# Side-chain preferences of a minibinder directed at a HigB family toxin

The starting design is a helical minibinder of 94 residues, modelled against the strands and adjoining helices of a type II toxin-antitoxin system HigB family toxin from Cyanobacteriota. Structures and outcomes alike come from a computational model's assessment of the interface, with nothing measured in the laboratory.

Target sequence: MHIISRKKLREFCQNYADSCDALKNWYKAANKATWDNLTQVQEVYPQAEAVGNFTVFNIKGNKYRLIVDLVYSDQIIYLKYILTHAEYDKDKWKNDPYF

Starting design: VTPAQKKETKEMNQRLGKIIERSFKKAKGPGAPKRLYRRVIRRLRKMLSVSLEEAAVFFEVLLEIAKSDKAFAKVMKKVHKEFKKLYAKAKAKQ

Structure prediction before any mutation:
């Protein structure tokens, strides 16, 4: 699928070095994939969940959350937020106009 | 700019081209111009919310493909006009 934007992955990796390999692996899998529904996503990422209009992935176990707008019909993934577990639990990301 | 960077850009443009062509294919039948306009504008709004650069690249590829498909020329003029407004608004917020 087409992923927008790789810049957000690079920036988070620069600030959270232990996320780099997990984010690289996620990008590689998502870039290669042609997912049509959440069930297919969960075959690769069993803990992926739909929350509102977004899809949430666990990165580096439970340490980080990757929040995307995954549009199956367009085959595009919009990278919305990459958060620590603590920042994710604050729910501020749910204020996004596209949530 | 390296040969590897040029190859990566070409591959990205080809992927974007396929996404756009599917949108034109899906927009066939009665009401197709309105459905294409809504789909493309919604997509451009989402792209602008994440990256001005990626939105601009996508729009350039969209225009290039639209040159070869006269059936949607009117719709693409409307898309171009609206994208200019959306881009300017998004840029002003930076």
């Amino acid at each position: 699928m087409h992923i927008i934007s790789r810049k957000k992955l690079r920036e988070f990796c620069q600030n959270y070095a232990d996320s780099c390999d997990a984010l690289k692996n996620w990008y590689k899998a998502a870039n290669k994939a042609t997912w049509d529904n959440l069930t297919q996503v969960q075959e690769v990422y069993p803990q992926a969940e739909a929350v509102g209009n977004f899809t949430v992935f666990n990165i580096k176990g439970n340490k980080y959350r990757l929040i995307v707008d995954l549009v199956y019909s367009d085959q595009i993934i919009y990278l919305k937020y990459i958060l620590t577990h603590a920042e994710y639990d604050k729910d501020k990301w749910k204020n996004d106009p596209y949530f | 700019v390296t040969p590897a960077q040029k190859k990566e850009t070409k591959e990205m443009n080809q992927r974007l081209g396929k996404i756009i062509e599917r949108s034109f294919k899906k927009a066939k039948g009665p009401g197709a111009p309105k459905r294409l306009y809504r789909r493309v504008i919604r997509r451009l709004r989402k792209m602008l919310s994440v990256s001005l650069e990626e939105a601009a690249v996508f729009f350039e590829v969209l225009l290039e493909i639209a040159k070869s498909d006269k059936a949607f020329a009117k719709v693409m003029k409307k898309v171009h006009k609206e994208f200019k407004k959306l881009y300017a608004k998004a840029k002003a917020k930076q």

Binder helix 1 lays M12, L16 and I19 against target H2, while binder E8 forms a salt bridge with target R6. From helix 2, R43 and K46 pair with target D74 and D69 respectively, and S49 hydrogen bonds to target K80. Binder M47 and V50, together with E54 of helix 3, gather around target I4.

## Trial 1: K46Y

K46Y, in binder helix 2, is predicted to diminish binding relative to the starting design. The tyrosine keeps the lysine's contacts with target Y78 and Y98 and reaches K80, but the salt bridge with target D69 becomes a hydrogen bond. Contacts also shift elsewhere, and the added ring apparently fails to compensate for the lost charge pair.

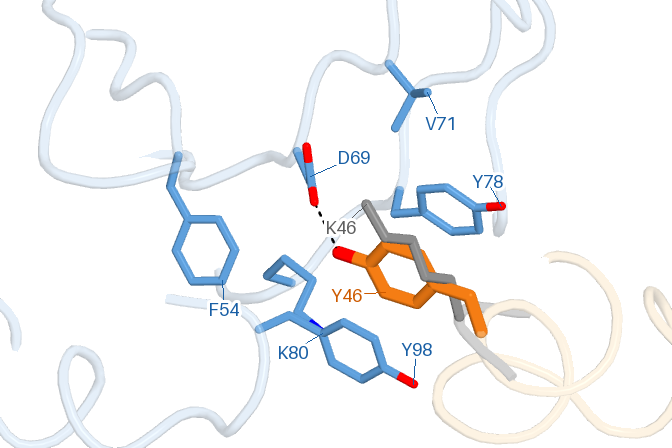
K46Y near target D69, Y78, K80 and Y98, with the old side chain gray, the new one orange and target residues blue. Only one of the repeated predictions is pictured each time, with dashes for its possible hydrogen bonds; only those that persist from model to model count as bonds in the text.

## Trial 2: M47V and V50M

The helix 2 pair M47V and V50M comes out far behind the starting design in the prediction. Both original residues rest on target I4, and M47 also meets target Y78. The variant cannot be placed reliably, so its contacts are unknown. Exchanging the long and short side chains may spoil the fit around I4.

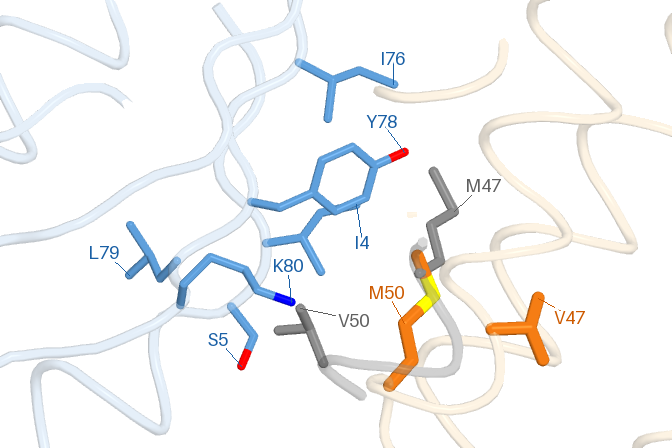
M47V and V50M with target I4, S5, I76, Y78, L79 and K80.

## Trial 3: S51Q

The calculation strongly disfavors S51Q, in the loop after binder helix 2. Serine only grazes target I4 and S5, whereas glutamine hydrogen bonds to S5 and lies against target K7. Binder V50 gains target K8, and binder M47 loses target Y78. These contacts do not readily explain so large a setback.

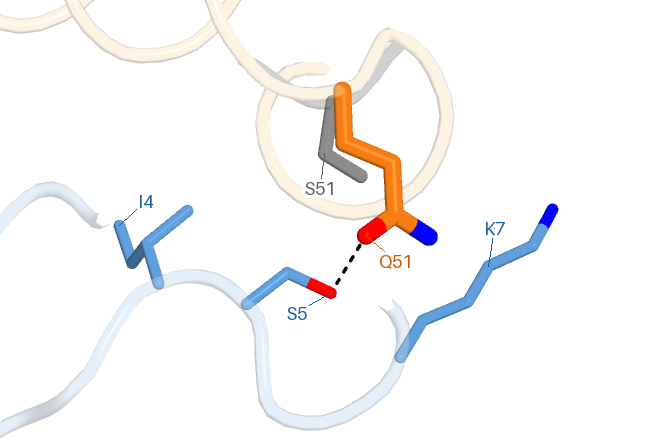
S51Q beside target I4, S5 and K7.

## Trial 4: N13L and R43F

Together, N13L in helix 1 and R43F in helix 2 are predicted to boost binding, and both are carried forward. Binder position 43 gives up its salt bridge with target D74, and the new ring sits against D74 and I76. Position 13 goes from no stable contact to brushing target I4. Nonpolar packing near I76 is a plausible benefit, although neither mutation is tested alone.

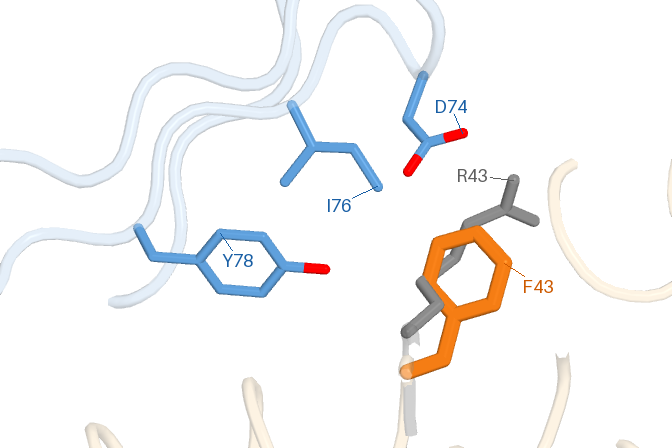
R43F with target D74, I76 and Y78.

## Trial 5: F43L and E54K

With F43L in helix 2 and E54K in helix 3, the variant falls far behind the best design so far in the prediction. Leucine only skims target D74, I76 and Y78, while lysine keeps the glutamate's contact with target I4 but loses S5. Looser packing, charge reversal near a basic stretch of the target, or both could be responsible.

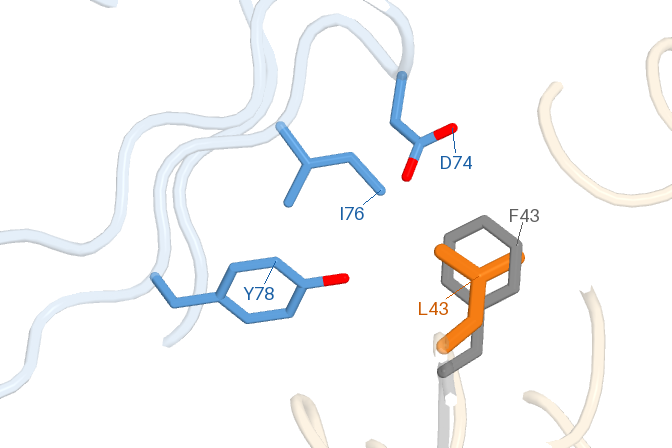
F43L alongside target D74, I76 and Y78.

## Trial 6: S49P

S49P is predicted to diminish binding sharply. The serine hydrogen bonds to target K80 and touches target Y98, but the proline variant yields no dependable binding arrangement. Proline lacks both a hydroxyl and a backbone amide hydrogen, so it probably removes that bond and distorts the end of binder helix 2.

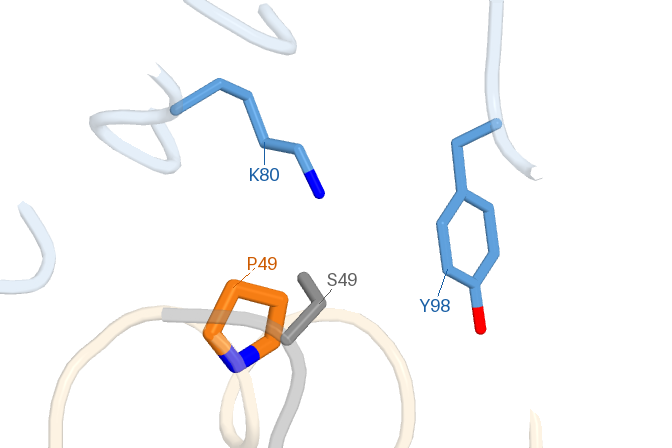
S49P laid onto the earlier design's pose, with target K80 and Y98.

## Trial 7: L13V and E54L

Combining L13V in helix 1 with E54L in helix 3 is heavily disfavored by the calculation. Beforehand, binder L13 scarcely reaches target I4, while E54 lies against I4 and S5. Afterwards, the binder's placement is too uncertain to read. The closer involvement of E54 makes its replacement the likelier cause.

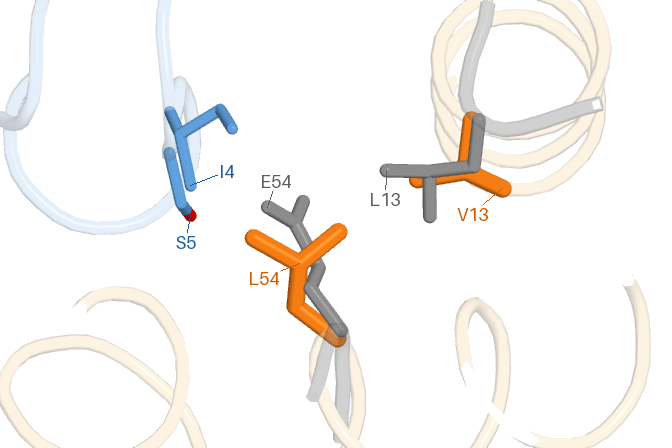
L13V and E54L with target I4 and S5.

## Trial 8: Q5R and L13I

The helix 1 mutations Q5R and L13I come out behind in the prediction. Neutral Q5 rests against target R6, whereas arginine brings a positive charge close to target R6 and R10, suggesting repulsion. Binder position 13 trades a marginal contact with target I4 for one with H2, and its share of the effect is unresolved.

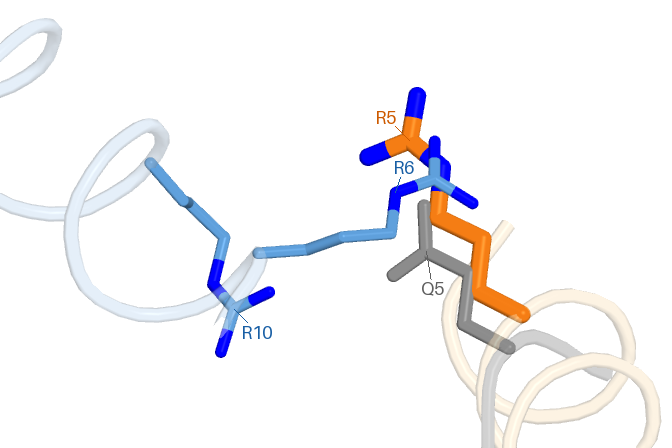
Q5R near target R6 and R10.

## Trial 9: V1Y and V50I

V1Y at the binder's N-terminus and V50I in helix 2 are together predicted to diminish binding greatly. Position 1 stays against target K7. Position 50 keeps target Y78 but exchanges I4 and K80 for S5 and K8, and binder E54 also leaves I4. The larger isoleucine may displace this region, outweighing new polar links from binder R39 to target D74 and from E54 to S5.

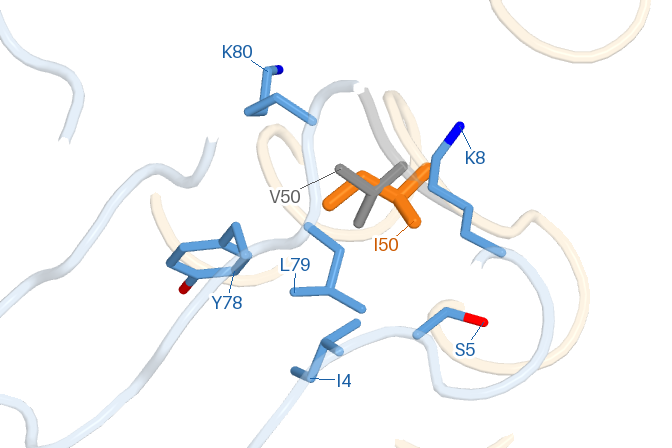
V50I among target I4, S5, K8, Y78, L79 and K80.

## Trial 10: E54M

The prediction puts E54M, in helix 3, far behind the best design so far. Methionine retains the contact with target I4 but loses the one with target S5, as lysine does in trial 5. A long side chain thus seems insufficient without a polar group suited to the serine and its basic neighbours.

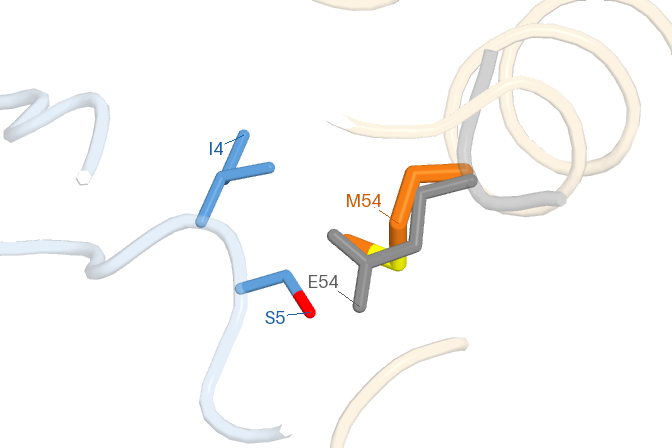
E54M beside target I4 and S5.

## Trial 11: E54L

On its own, E54L is strongly disfavored by the calculation. The glutamate lies against target I4 and S5, and with leucine in its place no trustworthy complex emerges. This mutation is therefore enough to produce a setback like that of trial 7, and it supports a need for polarity at binder position 54.

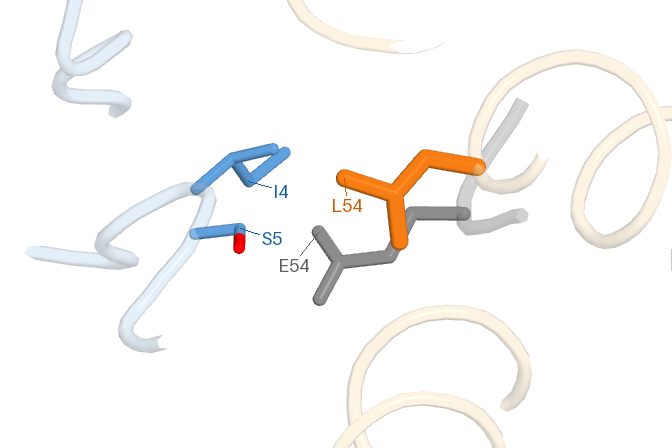
E54L with target I4 and S5.

## Trial 12: V1D

V1D, at the binder's N-terminus, comes out ahead in the prediction and joins N13L and R43F in the best design so far. Aspartate preserves the valine's contact with target K7 and adds a salt bridge to target R10, which binder Q5 now also touches. Contacts around binder V50 and E54 rearrange too, but charge complementarity with this basic target helix is the simplest explanation.

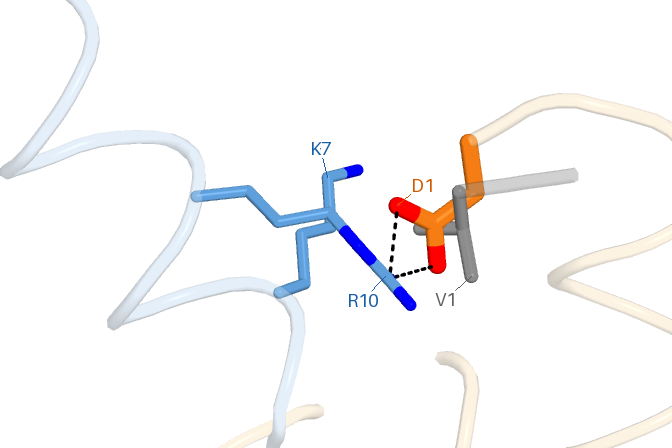
V1D near target K7 and R10.

## Trial 13: R45N and K46M

R45N and K46M, neighbours in helix 2, are predicted to diminish binding substantially. Position 45 goes from a glancing contact with target Y98 to a backbone hydrogen bond. Methionine at 46 still lies against target Y78 and Y98 but cannot form the salt bridge with D69. Read alongside trial 1, this points to the lost lysine charge, though R45N may contribute.

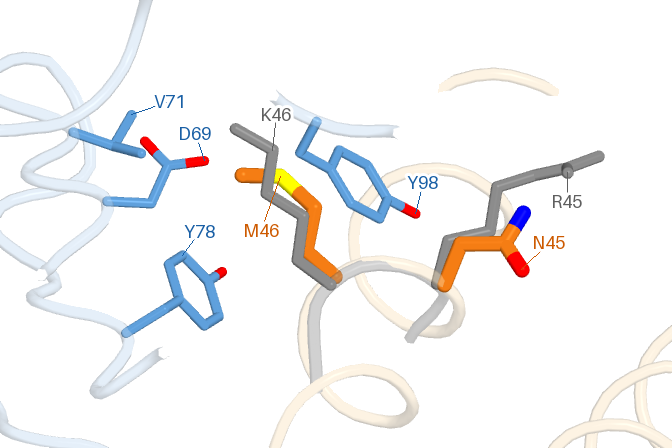
R45N and K46M with target D69, V71, Y78 and Y98.

## Trial 14: D1I and E54T

The calculation disfavors the combination of N-terminal D1I and E54T in helix 3. Isoleucine loses target K7 and the salt bridge to R10, while threonine rests on target I4 in place of the glutamate's hydrogen bond to S5. The bridge from binder E8 to target R6 also disappears. Both mutations remove an acid facing a basic region, so either could account for the result.

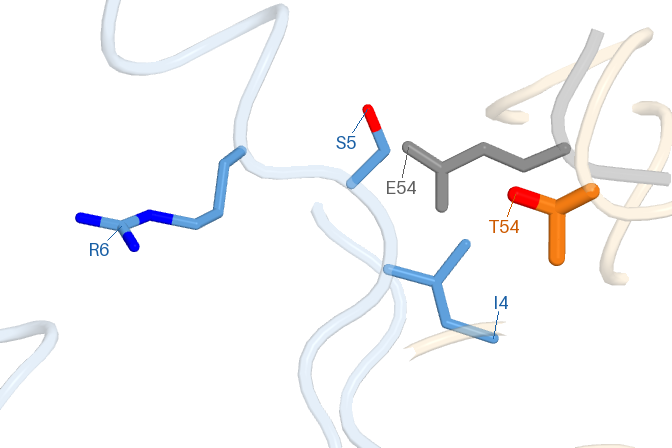
E54T alongside target I4, S5 and R6.

## Trial 15: F43I

F43I, in helix 2, is favored by the calculation and is carried forward. Isoleucine touches target D74 and I76 just as phenylalanine does. Elsewhere, binder L16 regains target H2, and binder R39 forms a salt bridge with D74. The compact side chain may let its neighbours settle closer. Leucine is similar in size, but its effect in trial 5 cannot be separated from that of E54K.

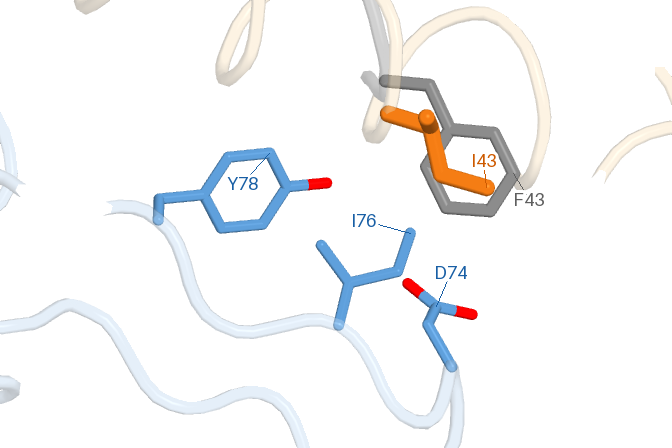
F43I with target D74, I76 and Y78.

## Trial 16: R45L

R45L, in helix 2, comes out about level with the best design so far in the prediction and is not kept. Arginine and leucine both merely brush target Y98, suggesting that the charge at this peripheral position contributes little.

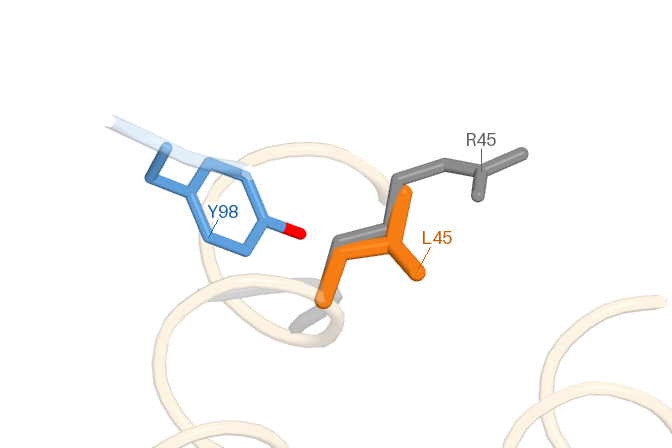
R45L beside target Y98.

## Trial 17: R45G

Predicted binding is essentially unchanged by R45G, so arginine stays. Its faint contact with target Y98 gives way to a hydrogen bond from the glycine backbone. That even glycine is tolerated suggests the side chain is dispensable, and makes K46M the more probable cause of the result in trial 13.

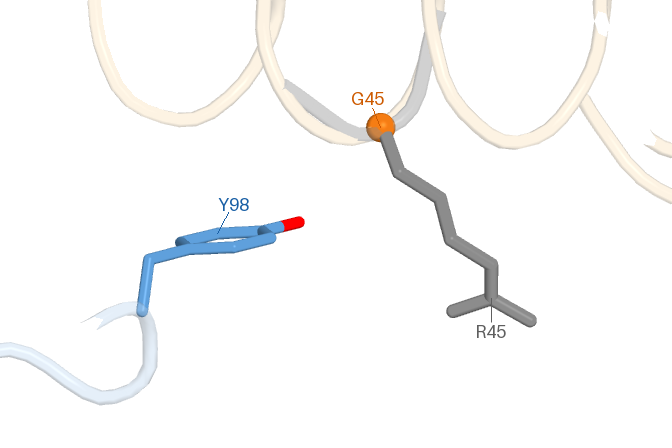
R45G near target Y98.

## Trial 18: V50W

V50W, in helix 2, lands far behind in the prediction. Tryptophan keeps the valine's contacts with target S5 and K8 and hydrogen bonds to the backbone of target L79, but loses I4. Binder M12 also leaves I4, and binder S49 loses target K80 and Y98. The bulky ring probably pushes the surrounding interface apart.

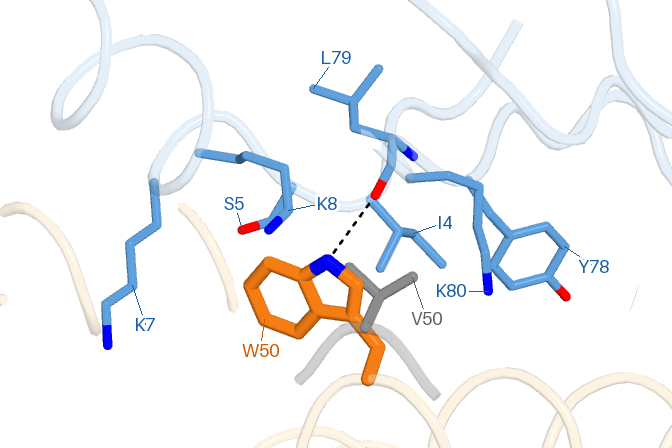
V50W among target I4, S5, K7, K8, Y78, L79 and K80.

## The best design and what the target asks of a binder

The best design overall is that of trial 15, which differs from the start by V1D, N13L and R43I. It comes out far ahead of the starting design in the prediction, and its interface is modelled with confidence.

Final design: DTPAQKKETKEMLQRLGKIIERSFKKAKGPGAPKRLYRRVIRILRKMLSVSLEEAAVFFEVLLEIAKSDKAFAKVMKKVHKEFKKLYAKAKAKQ

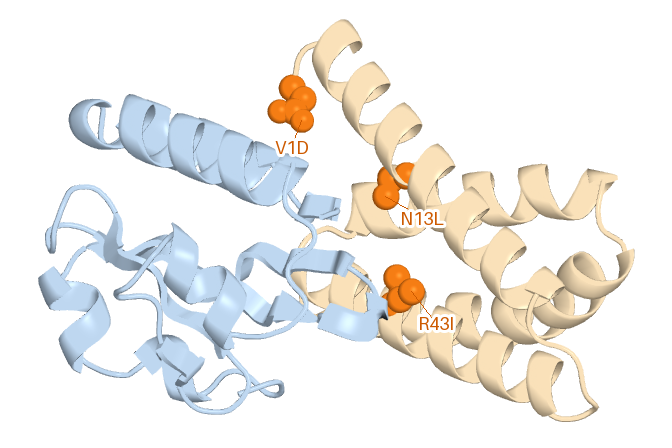
The whole final complex, with the target pale blue, the binder pale orange and the side chains that differ from the start as orange spheres.

The predictions favor a binder that matches the target's charges around a closely fitted nonpolar centre. Facing the basic target helix, binder positions 1 and 8 suit acids that pair with R10 and R6, with a neutral glutamine at position 5. Facing the target's acids, binder K46 pairs with D69 while lying against Y78 and Y98, and binder R39 and R42 pair with D74.

In the centre, binder M12, L16, I43, M47 and V50 cover target H2, I4 and I76. Among the residues tried, the calculation prefers isoleucine at 43 and valine at 50. It also favors two polar links beside this patch, from binder S49 to target K80 and from binder E54 to target S5. Position 45 tolerates very different side chains, while the contribution of L13 remains unresolved.

The predictions argue against removing the charge at binder position 46, placing proline at 49, enlarging 50, putting glutamine at 51 or replacing the glutamate at 54, and more tentatively against a positive charge at 5. An added hydrogen bond is a poor guide by itself, since several variants gain one and still come out behind in the prediction.